# Reading a minibinder interface, mutation by mutation

A phenylalanine projects from a helix of the target, a polymerase beta nucleotidyltransferase domain-containing protein from Candidatus Woesearchaeota. The first two helices of a 72-residue minibinder lie around this ring. All structures and changes in binding described here are computed predictions, and none comes from an experiment.

Target sequence: MDYKAEGKNHVYFIKKNIISKLFILNAENYKLSNVLIKHPELEPIFNDIIKKSKCSLIVLFGSYAKGIPKKDSDIDIYIETTSQKIKEEVQKIYGLISVKIGKFNPDDLLVKEIIKNHVIIKGGEEYYEKIKFFE

Starting binder: MSIQERFVKEAIEFLKYAQKNGYSKQEFKAAAHAALQILAQMGLYEAFEKIFESLDEEYAKEAKKVKEEILQ

Here is the predicted structure of the unmutated complex.
């Protein structure tokens, strides 16, 4: 019988080593590949976001990351920055881009939701450091 | 232990972690693909059953689907 803790967060962790990092980063790369195969129009958009933002951590979330986008769904992007200028410049790349910015704090409610379903565009090692995946 | 045994152990730990943290079906599939693909590249096919036995039925079923996709 499978048990789930309700209303209580259990922190489970994996010991840091090169093999565990390999598996974790390969899983993230697999997710990015799947999104680009399914939605190839996103590849030039993601490239432009990387170039315009010049930031080290960029994460797709929302319906595209969940695999359930509709015709006019936003492309929900989290960029680890405090710069409103970067947010505004990135939103100008394409009309459906919706940008959230911040320090990617795992205590933030939005970041907690992103962790559940996400695709890392850039910064896989930094992502796992920010969420304190390893203890 | 051997490097092969380390890879199998870490794959089990990763997929058990994904199970315990309630990964969505999509997230667990990605974890399973990452782990089983590397073991397949190493020729460690006998380890797949050990991995499936380490997981609850729901997750083991999904991992078996991923195995089928990799071995196609």
């Amino acid at each position: 019988m499978d048990y789930k803790a309700e209303g209580k967060n259990h922190v489970y962790f994996i010991k840091k080593n090169i093999i565990s990092k390999l598996f974790i980063l390969n899983a993230e790369n697999y997710k990015l590949s799947n999104v680009l195969i399914k939605h190839p129009e996103l590849e030039p958009i993601f490239n432009d976001i990387i170039k315009k933002s010049k930031c080290s951590l960029i994460v797709l979330f929302g319906s595209y990351a969940k695999g359930i986008p509709k015709k006019d769904s936003d492309i929900d992007i989290y960029i680890e920055t405090t710069s409103q200028k970067i947010k505004e410049e990135v939103q100008k790349i394409y009309g459906l881009i919706s940008v959230k910015i911040g320090k990617f704090n795992p205590d933030d409610l939005l970041v907690k939701e992103i962790i559940k379903n996400h695709v890392i565009i850039k910064g896989g090692e930094e992502y796992y450091e920010k969420i304190k995946f390893f203890e | 232990m051997s490097i092969q045994e380390r890879f199998v152990k870490e794959a089990i730990e990763f997929l058990k972690y994904a199970q315990k943290n309630g990964y969505s079906k999509q997230e667990f599939k990605a974890a399973a693909h990452a782990a089983l693909q590397i073991l397949a590249q190493m020729g460690l096919y006998e380890a797949f059953e050990k991995i499936f036995e380490s997981l609850d039925e729901e997750y083991a079923k999904e991992a078996k689907k991923v195995k089928e996709e990799i071995l196609q």

Mutations always belong to the binder. Each trial modifies the current lead, the best design so far, and is compared with it.

## Trial 1: A34G/I38T/A47G

In helix 2, Ala34 rests against target Asn26 and Ala27, and Ile38 against target Leu22 and Phe23. Ala47 in helix 3 lies off the interface. What does shrinking all three do?

Result: The variant ranks better and becomes the current lead. Thr38 stays against target Phe23 and hydrogen-bonds to Asn26, while Gly34 only grazes the surface. Threonine's methyl and hydroxyl may suit this partly polar patch, though no mutation is isolated.

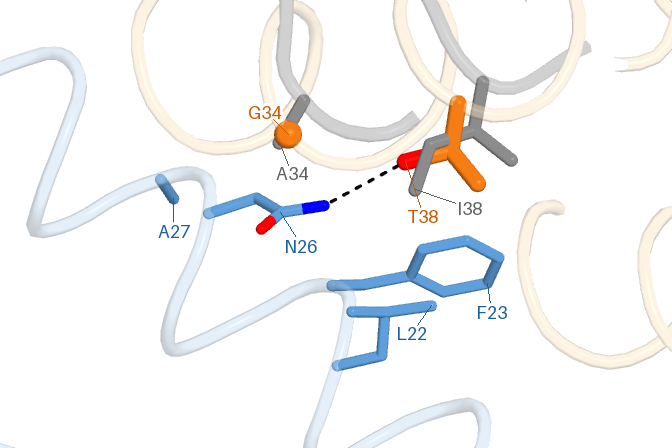
I38T and A34G near target Leu22, Phe23, Asn26 and Ala27, with old side chains gray, new ones orange and target residues blue. In every panel, a dashed line is a polar contact in that particular model; some don't hold up in repeat predictions, and the text doesn't count them.

## Trial 2: E10N/E13F/E69V

In helix 1, Glu10 hydrogen-bonds to target Asn17 and Ser20, and Glu13 to the target Met1 backbone. Glu69 in helix 4 brushes target Tyr30. How does neutralizing them fare?

Result: It is predicted to be very harmful. Asn10 keeps the bond to target Ser20 but not Asn17, and Phe13 and Val69 find no partner. The lost hydrogen bonds may contribute.

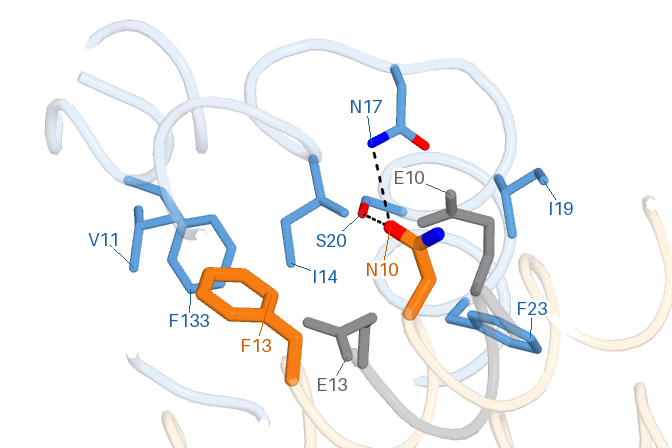
E10N and E13F near target Asn17, Ile19, Ser20 and Phe23.

## Trial 3: R6W/E10L/K20R

Along helix 1, Arg6 touches target Ile19, Glu10 bonds to target Asn17 and Ser20, and Lys20 meets target Met1 and Tyr12. What follows from these replacements?

Result: The variant ranks far worse, with no reliable binding geometry. Leucine cannot make Glu10's hydrogen bonds, which is one possible cause.

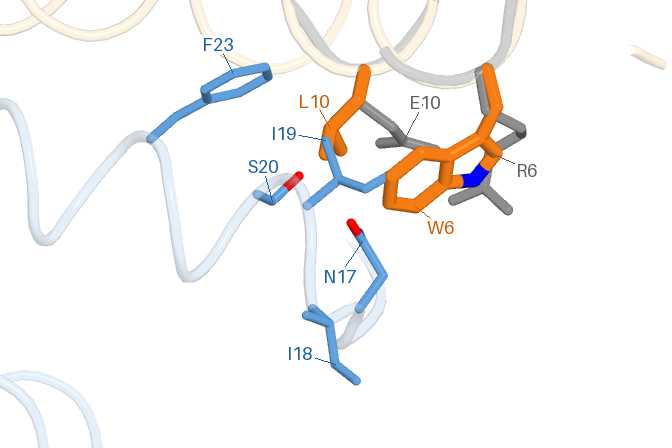
E10L and R6W overlaid on the lead's pose, near target Asn17, Ile19 and Ser20.

## Trial 4: K20M/H33W/A35R

Lys20 contacts target Met1 and Tyr12. In helix 2, His33 hydrogen-bonds to target Tyr30, and Ala35 touches target Phe23. How does this combination compare?

Result: It is expected to reduce affinity sharply, and the binder's placement becomes uncertain. Arginine may be too large for the space beside target Phe23.

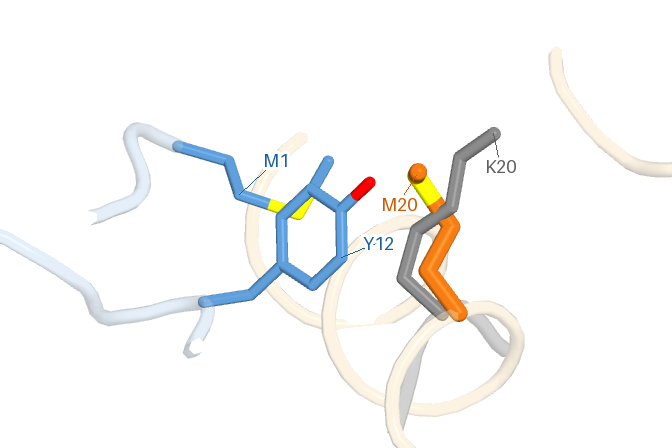
K20M overlaid on the lead's pose, near target Met1 and Tyr12.

## Trial 5: Y23E/Q37K

The binder's loop residue Tyr23 skims target Phe133, and Gln37 in helix 2 has no lasting partner. What do charges here do?

Result: The pair is predicted to be deleterious. Glu23 reaches target Lys116 and Lys37 remains free. Helix 1 loses contact with target Ser20, Phe13 and Phe133, which may outweigh the gain.

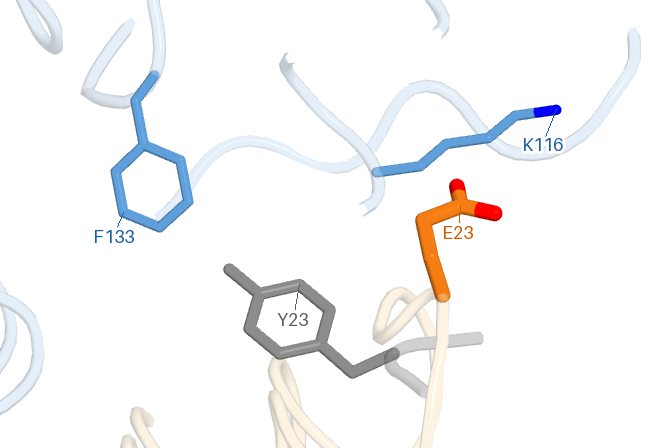
Y23E near target Lys116 and Phe133.

## Trial 6: R6W/A35L

Arg6 lies against target Ile19, and Ala35 against target Phe23. What is the effect of larger hydrophobic side chains?

Result: The prediction is strongly unfavorable and yields no dependable complex. Crowding at position 35 would fit trial 4, but R6W also appears in trial 3, so either could be responsible.

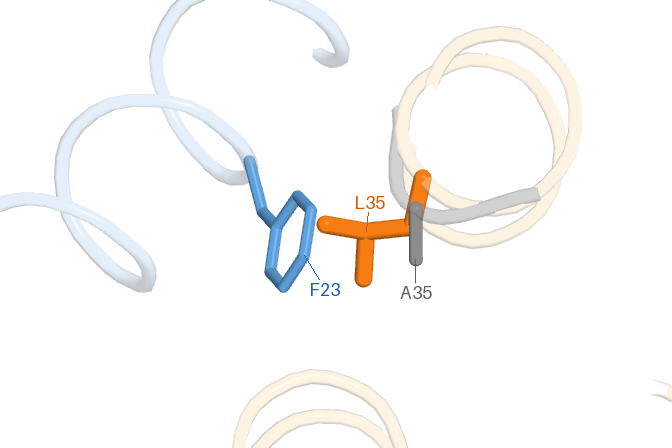
A35L overlaid on the lead's pose, beside target Phe23.

## Trial 7: E27D/T38I

Glu27 in helix 2 forms a salt bridge with target Lys31, touches Lys116 and bonds to the His118 backbone. Thr38 meets target Phe23 and Asn26. What happens with a shorter acid and the original isoleucine?

Result: The changes are predicted to be neutral, and the lead stays. Asp27 loses the salt bridge and backbone bond. Ile38 regains target Leu22 and the Gly34 backbone bonds to target Asn26, perhaps compensating.

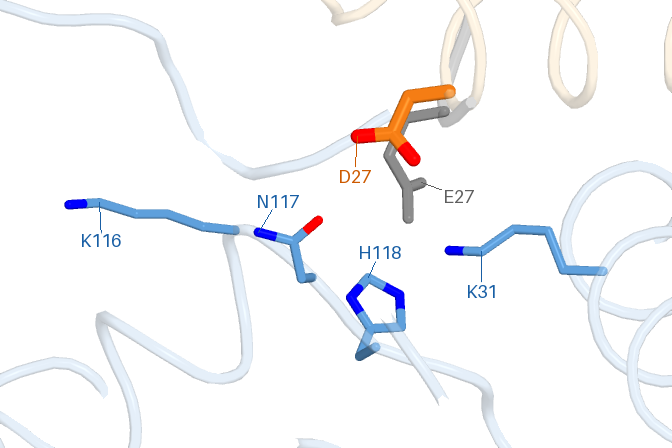
E27D near target Lys31, Lys116, Asn117 and His118.

## Trial 8: A11E/F14E/Y17F

In helix 1, Ala11 touches target Phe23, and Phe14 meets target Phe23, Ile24 and Phe133. Tyr17 covers target Tyr12, Phe13, Ile14 and Phe133. How do two acids and a lost hydroxyl fare?

Result: They rank far worse, leaving the binding mode unresolved. Burying carboxylates against nonpolar groups is costly and is a likely cause.

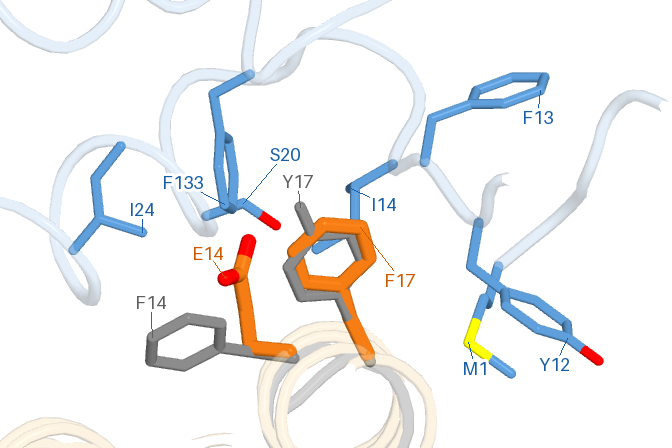
F14E and Y17F overlaid on the lead's pose, near target Tyr12, Phe13, Ile14 and Ile24.

## Trial 9: R6M/F14Y/G34V

Arg6 contacts target Ile19, Phe14 sits against target Phe23, Ile24 and Phe133, and Gly34 just reaches target Phe23, Asn26 and Ala27. What do these substitutions do?

Result: A large reduction in affinity is expected. Met6 keeps its partner, Tyr14 loses target Phe133, and Val34 meets target Ala27 and Tyr30. The binder moves and Glu10 loses its bond to target Asn17, possibly because of added bulk at 14 or 34.

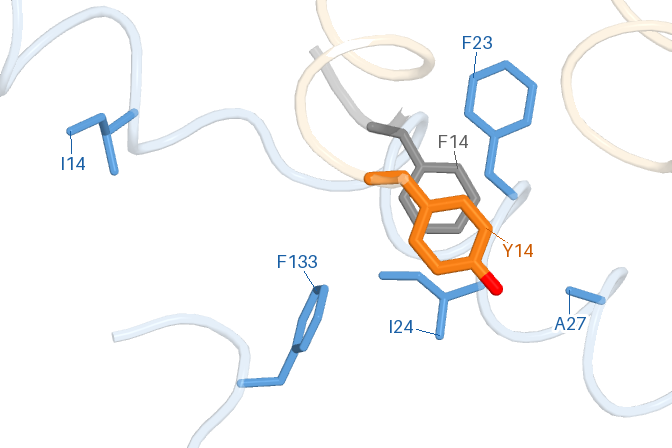
F14Y near target Ile14, Phe23, Ile24 and Phe133.

## Trial 10: A11L/Y17M

Ala11 adjoins target Phe23, and Tyr17 spreads over target Tyr12, Phe13, Ile14 and Phe133. How do leucine and methionine compare?

Result: They are predicted to be highly deleterious, and no trustworthy arrangement emerges. Both are hydrophobic, so shape may be the problem, either through crowding at 11 or the missing ring at 17.

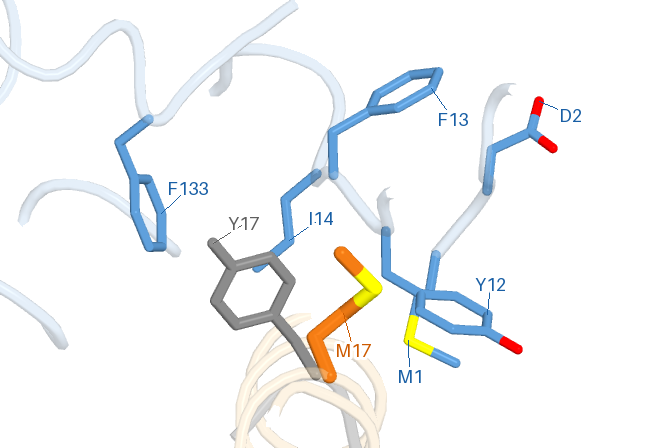
Y17M overlaid on the lead's pose, near target Tyr12, Phe13, Ile14 and Phe133.

## Trial 11: A11V/Y17H/A30S

Ala11 and Tyr17 have those same partners, and Ala30 in helix 2 touches target Lys31. What comes of valine, histidine and serine?

Result: This design ranks far worse and cannot be placed with confidence. Even valine may be too large at 11, although every mutation there comes with one at 17.

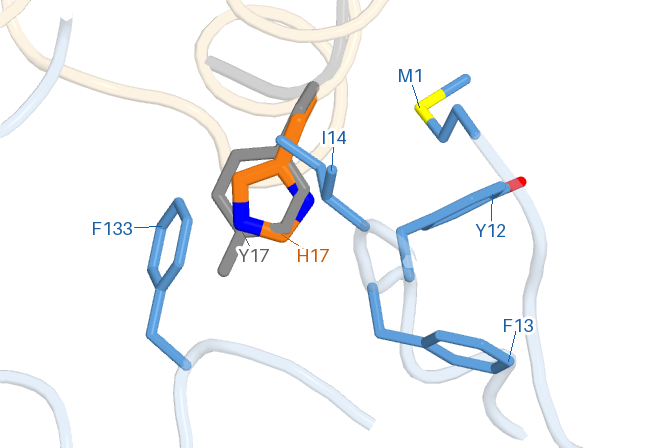
Y17H overlaid on the lead's pose, near target Tyr12, Phe13, Ile14 and Phe133.

## Trial 12: Y17E/H33E

Tyr17 lies on the target's Tyr12–Ile14 loop and Phe133, while His33 bonds to target Tyr30. What if both become glutamate?

Result: The pair is predicted to be very harmful. Glu17 leaves the target, and Glu33 touches target Tyr30 without the hydrogen bond. Losing Tyr17's broad contact in this lead probably contributes.

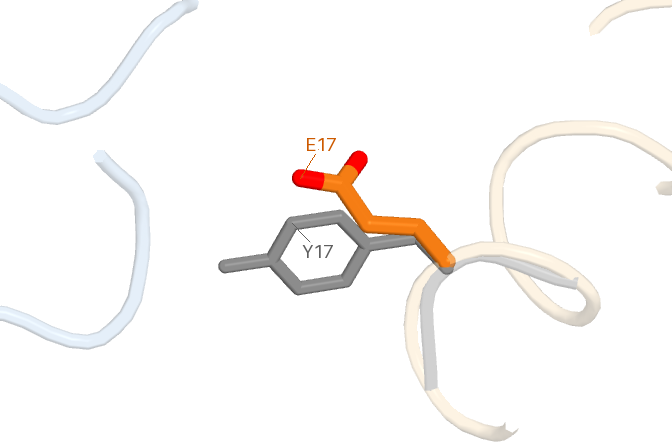
Y17E with the old binder overlaid on the new pose, and no target residue close enough to draw.

## Trial 13: F7R/G22I/Y23E

Phe7 in helix 1 contacts target Ile19 and Phe23. In the loop, Gly22 has no partner and Tyr23 skims target Phe133. How does this trio fare?

Result: It is expected to enhance affinity and joins the current lead. Arg7 keeps only target Ile19, and neither loop residue engages the target. Elsewhere, Glu10 gains target Phe23, Thr38 gains target Leu22, and Glu69 bonds to target Tyr30, though the bonds to target Ser20 and Met1 go. Any benefit may be indirect.

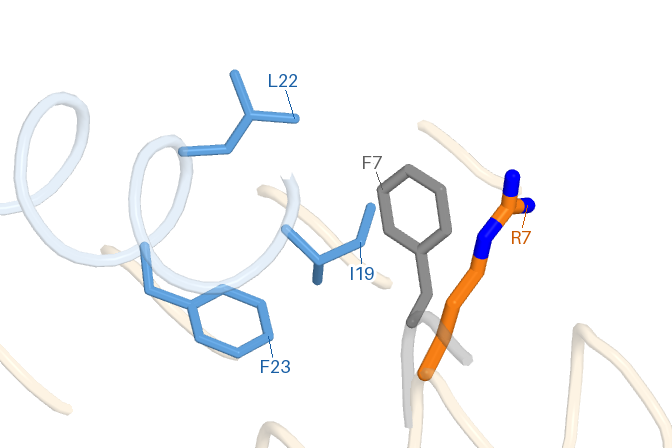
F7R near target Ile19, Leu22 and Phe23.

## Trial 14: S24D/H33K

Ser24 in the loop lightly contacts target Asn117, and His33 now simply rests against target Tyr30. What do an acid and a base do here?

Result: The variant ranks worse. Asp24 gains a hydrogen bond to target Asn117 and Lys33 still meets target Tyr30, so the contacts do not explain the decline.

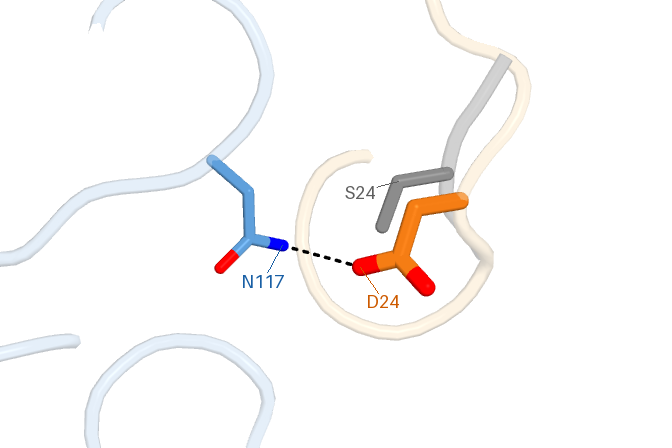
S24D beside target Asn117.

## Trial 15: K16Q/Y17D

Lys16 in helix 1 is clear of the target, and in this lead Tyr17 touches only target Phe13. How do glutamine and aspartate compare?

Result: They are predicted to be harmless but bring no gain. Gln16 stays free, and Asp17 brushes target Phe13 and Ile14. Tyr17 probably has less to lose here than in trial 12.

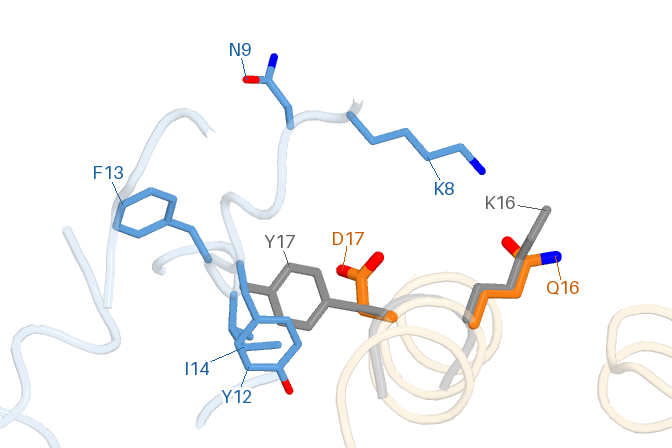
Y17D and K16Q near target Tyr12, Phe13 and Ile14.

## Trial 16: Y17E/E27D/H33F

Tyr17 meets target Phe13, Glu27 binds target Lys31 and the His118 backbone, and His33 meets target Tyr30. What is the net effect?

Result: The design ranks about level, so the lead stands. Glu17 keeps target Phe13, Asp27 disengages, and Phe33 contacts target Asn26 and Tyr30. The binder repositions, and new salt bridges from Glu10 and Glu13 to target Lys15 may offset the losses.

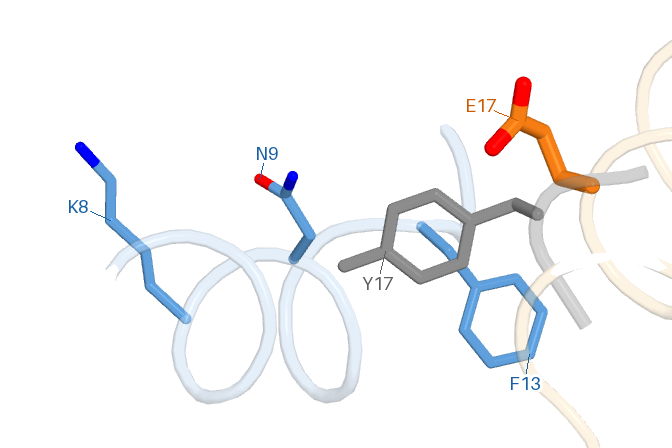
Y17E near target Lys8, Asn9 and Phe13.

## Trial 17: Q26Y/E27Q/Q41N

In helix 2, Gln26 bonds to the target Ala65 backbone, Glu27 binds target Lys31 and His118, and Gln41 grazes target Asn26. What follows from changing all three?

Result: Affinity is expected to fall. Tyr26 touches target Lys31 and bonds to Asn34, Gln27 hydrogen-bonds to target Lys31, and Asn41 loses touch. These contacts apparently do not replace the salt bridge and backbone bonds.

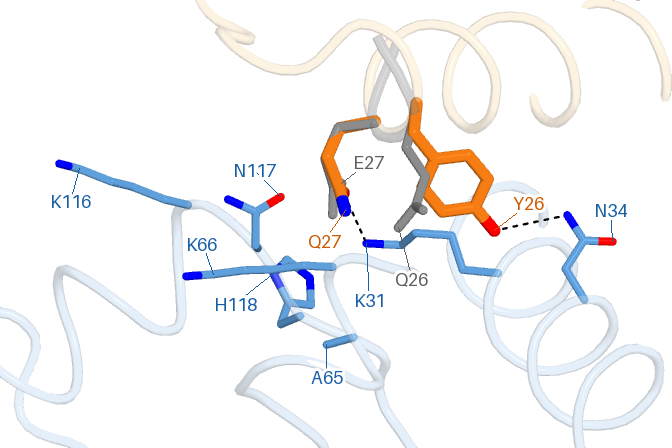
E27Q and Q26Y near target Lys31, Asn34, Ala65 and His118.

## Trial 18: E13M/K29R

Glu13 now has no stable partner, and Lys29 in helix 2 lies against target Tyr30. How do methionine and arginine fare?

Result: They are predicted to be harmful. Met13 reaches target Met1, but Arg29 scarcely meets target Tyr30. Contact with a potentially mobile chain end may be a poor trade.

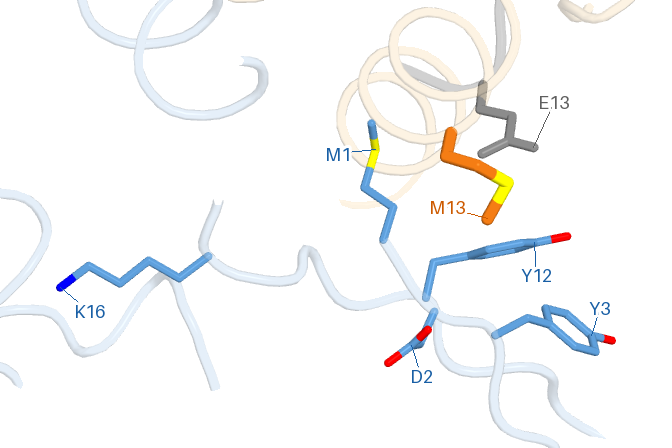
E13M near target Met1, Asp2, Tyr3 and Tyr12.

## Trial 19: A31L/H33F

In helix 2, Ala31 just reaches target Ala27, and His33 rests against target Tyr30. What do larger nonpolar residues do?

Result: The pair is predicted to be beneficial and enters the current lead. Leu31 lightly contacts target Ile24 and Ala27, and Phe33 keeps target Tyr30. Glu27 gains target Lys116, and Gln41 bonds to target Asn26. Helix 2 may seat more closely, though neither mutation is tested alone.

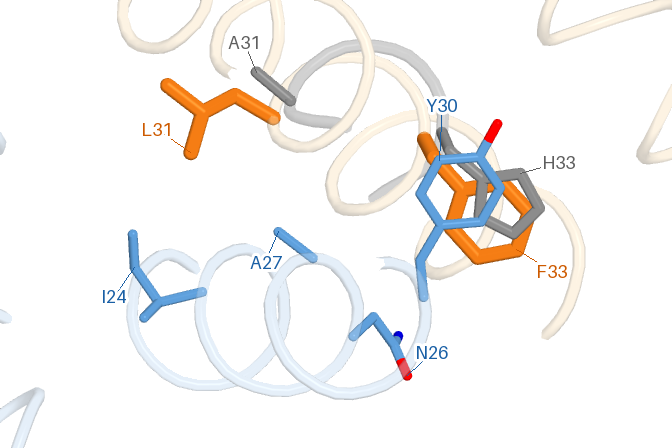
H33F and A31L near target Ile24, Asn26, Ala27 and Tyr30.

## What this target wants from a binder

The best design carries F7R/G22I/Y23E/A31L/H33F/A34G/I38T/A47G. It ranks far better than the start, and its interface is predicted with confidence.

Final binder: MSIQERRVKEAIEFLKYAQKNIESKQEFKALAFGALQTLAQMGLYEGFEKIFESLDEEYAKEAKKVKEEILQ

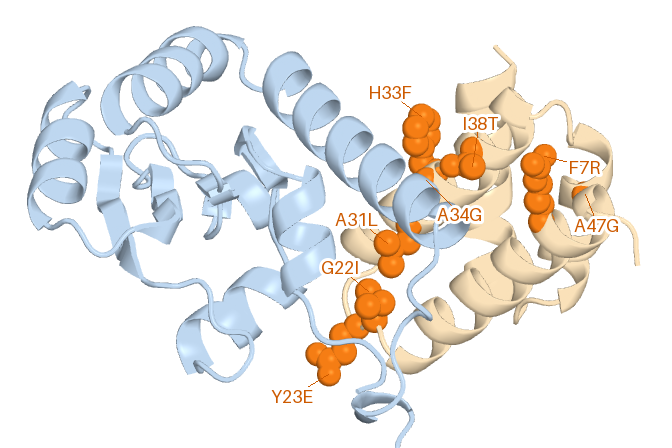
The final complex, with the target pale blue, the binder pale orange and side chains that differ from the start as orange spheres.

The predictions favor a close nonpolar fit around target Phe23, made by binder Phe14 and the small Ala11 and Ala35. Thr38 bridges that patch and target Asn26, which Gln41 also binds. Phe33 and Glu69 engage target Tyr30. Tyr17 suits the target's Tyr12–Ile14 loop, though it appears replaceable when its contact is slight.

At the edges, the favored designs use polar side chains: Glu10 for target Asn17, Ser24 for target Asn117, Gln26 for the target Ala65 backbone, and Glu27 for target Lys31 and the His118 backbone. Aspartate at 27 loses those bonds but is tolerated in the combinations tried.

The predictions disfavor enlarging positions 11 or 35, replacing Glu10 or Phe14, tryptophan at 6 and charge at 33. Each appears only alongside other mutations, so these cautions remain inferences.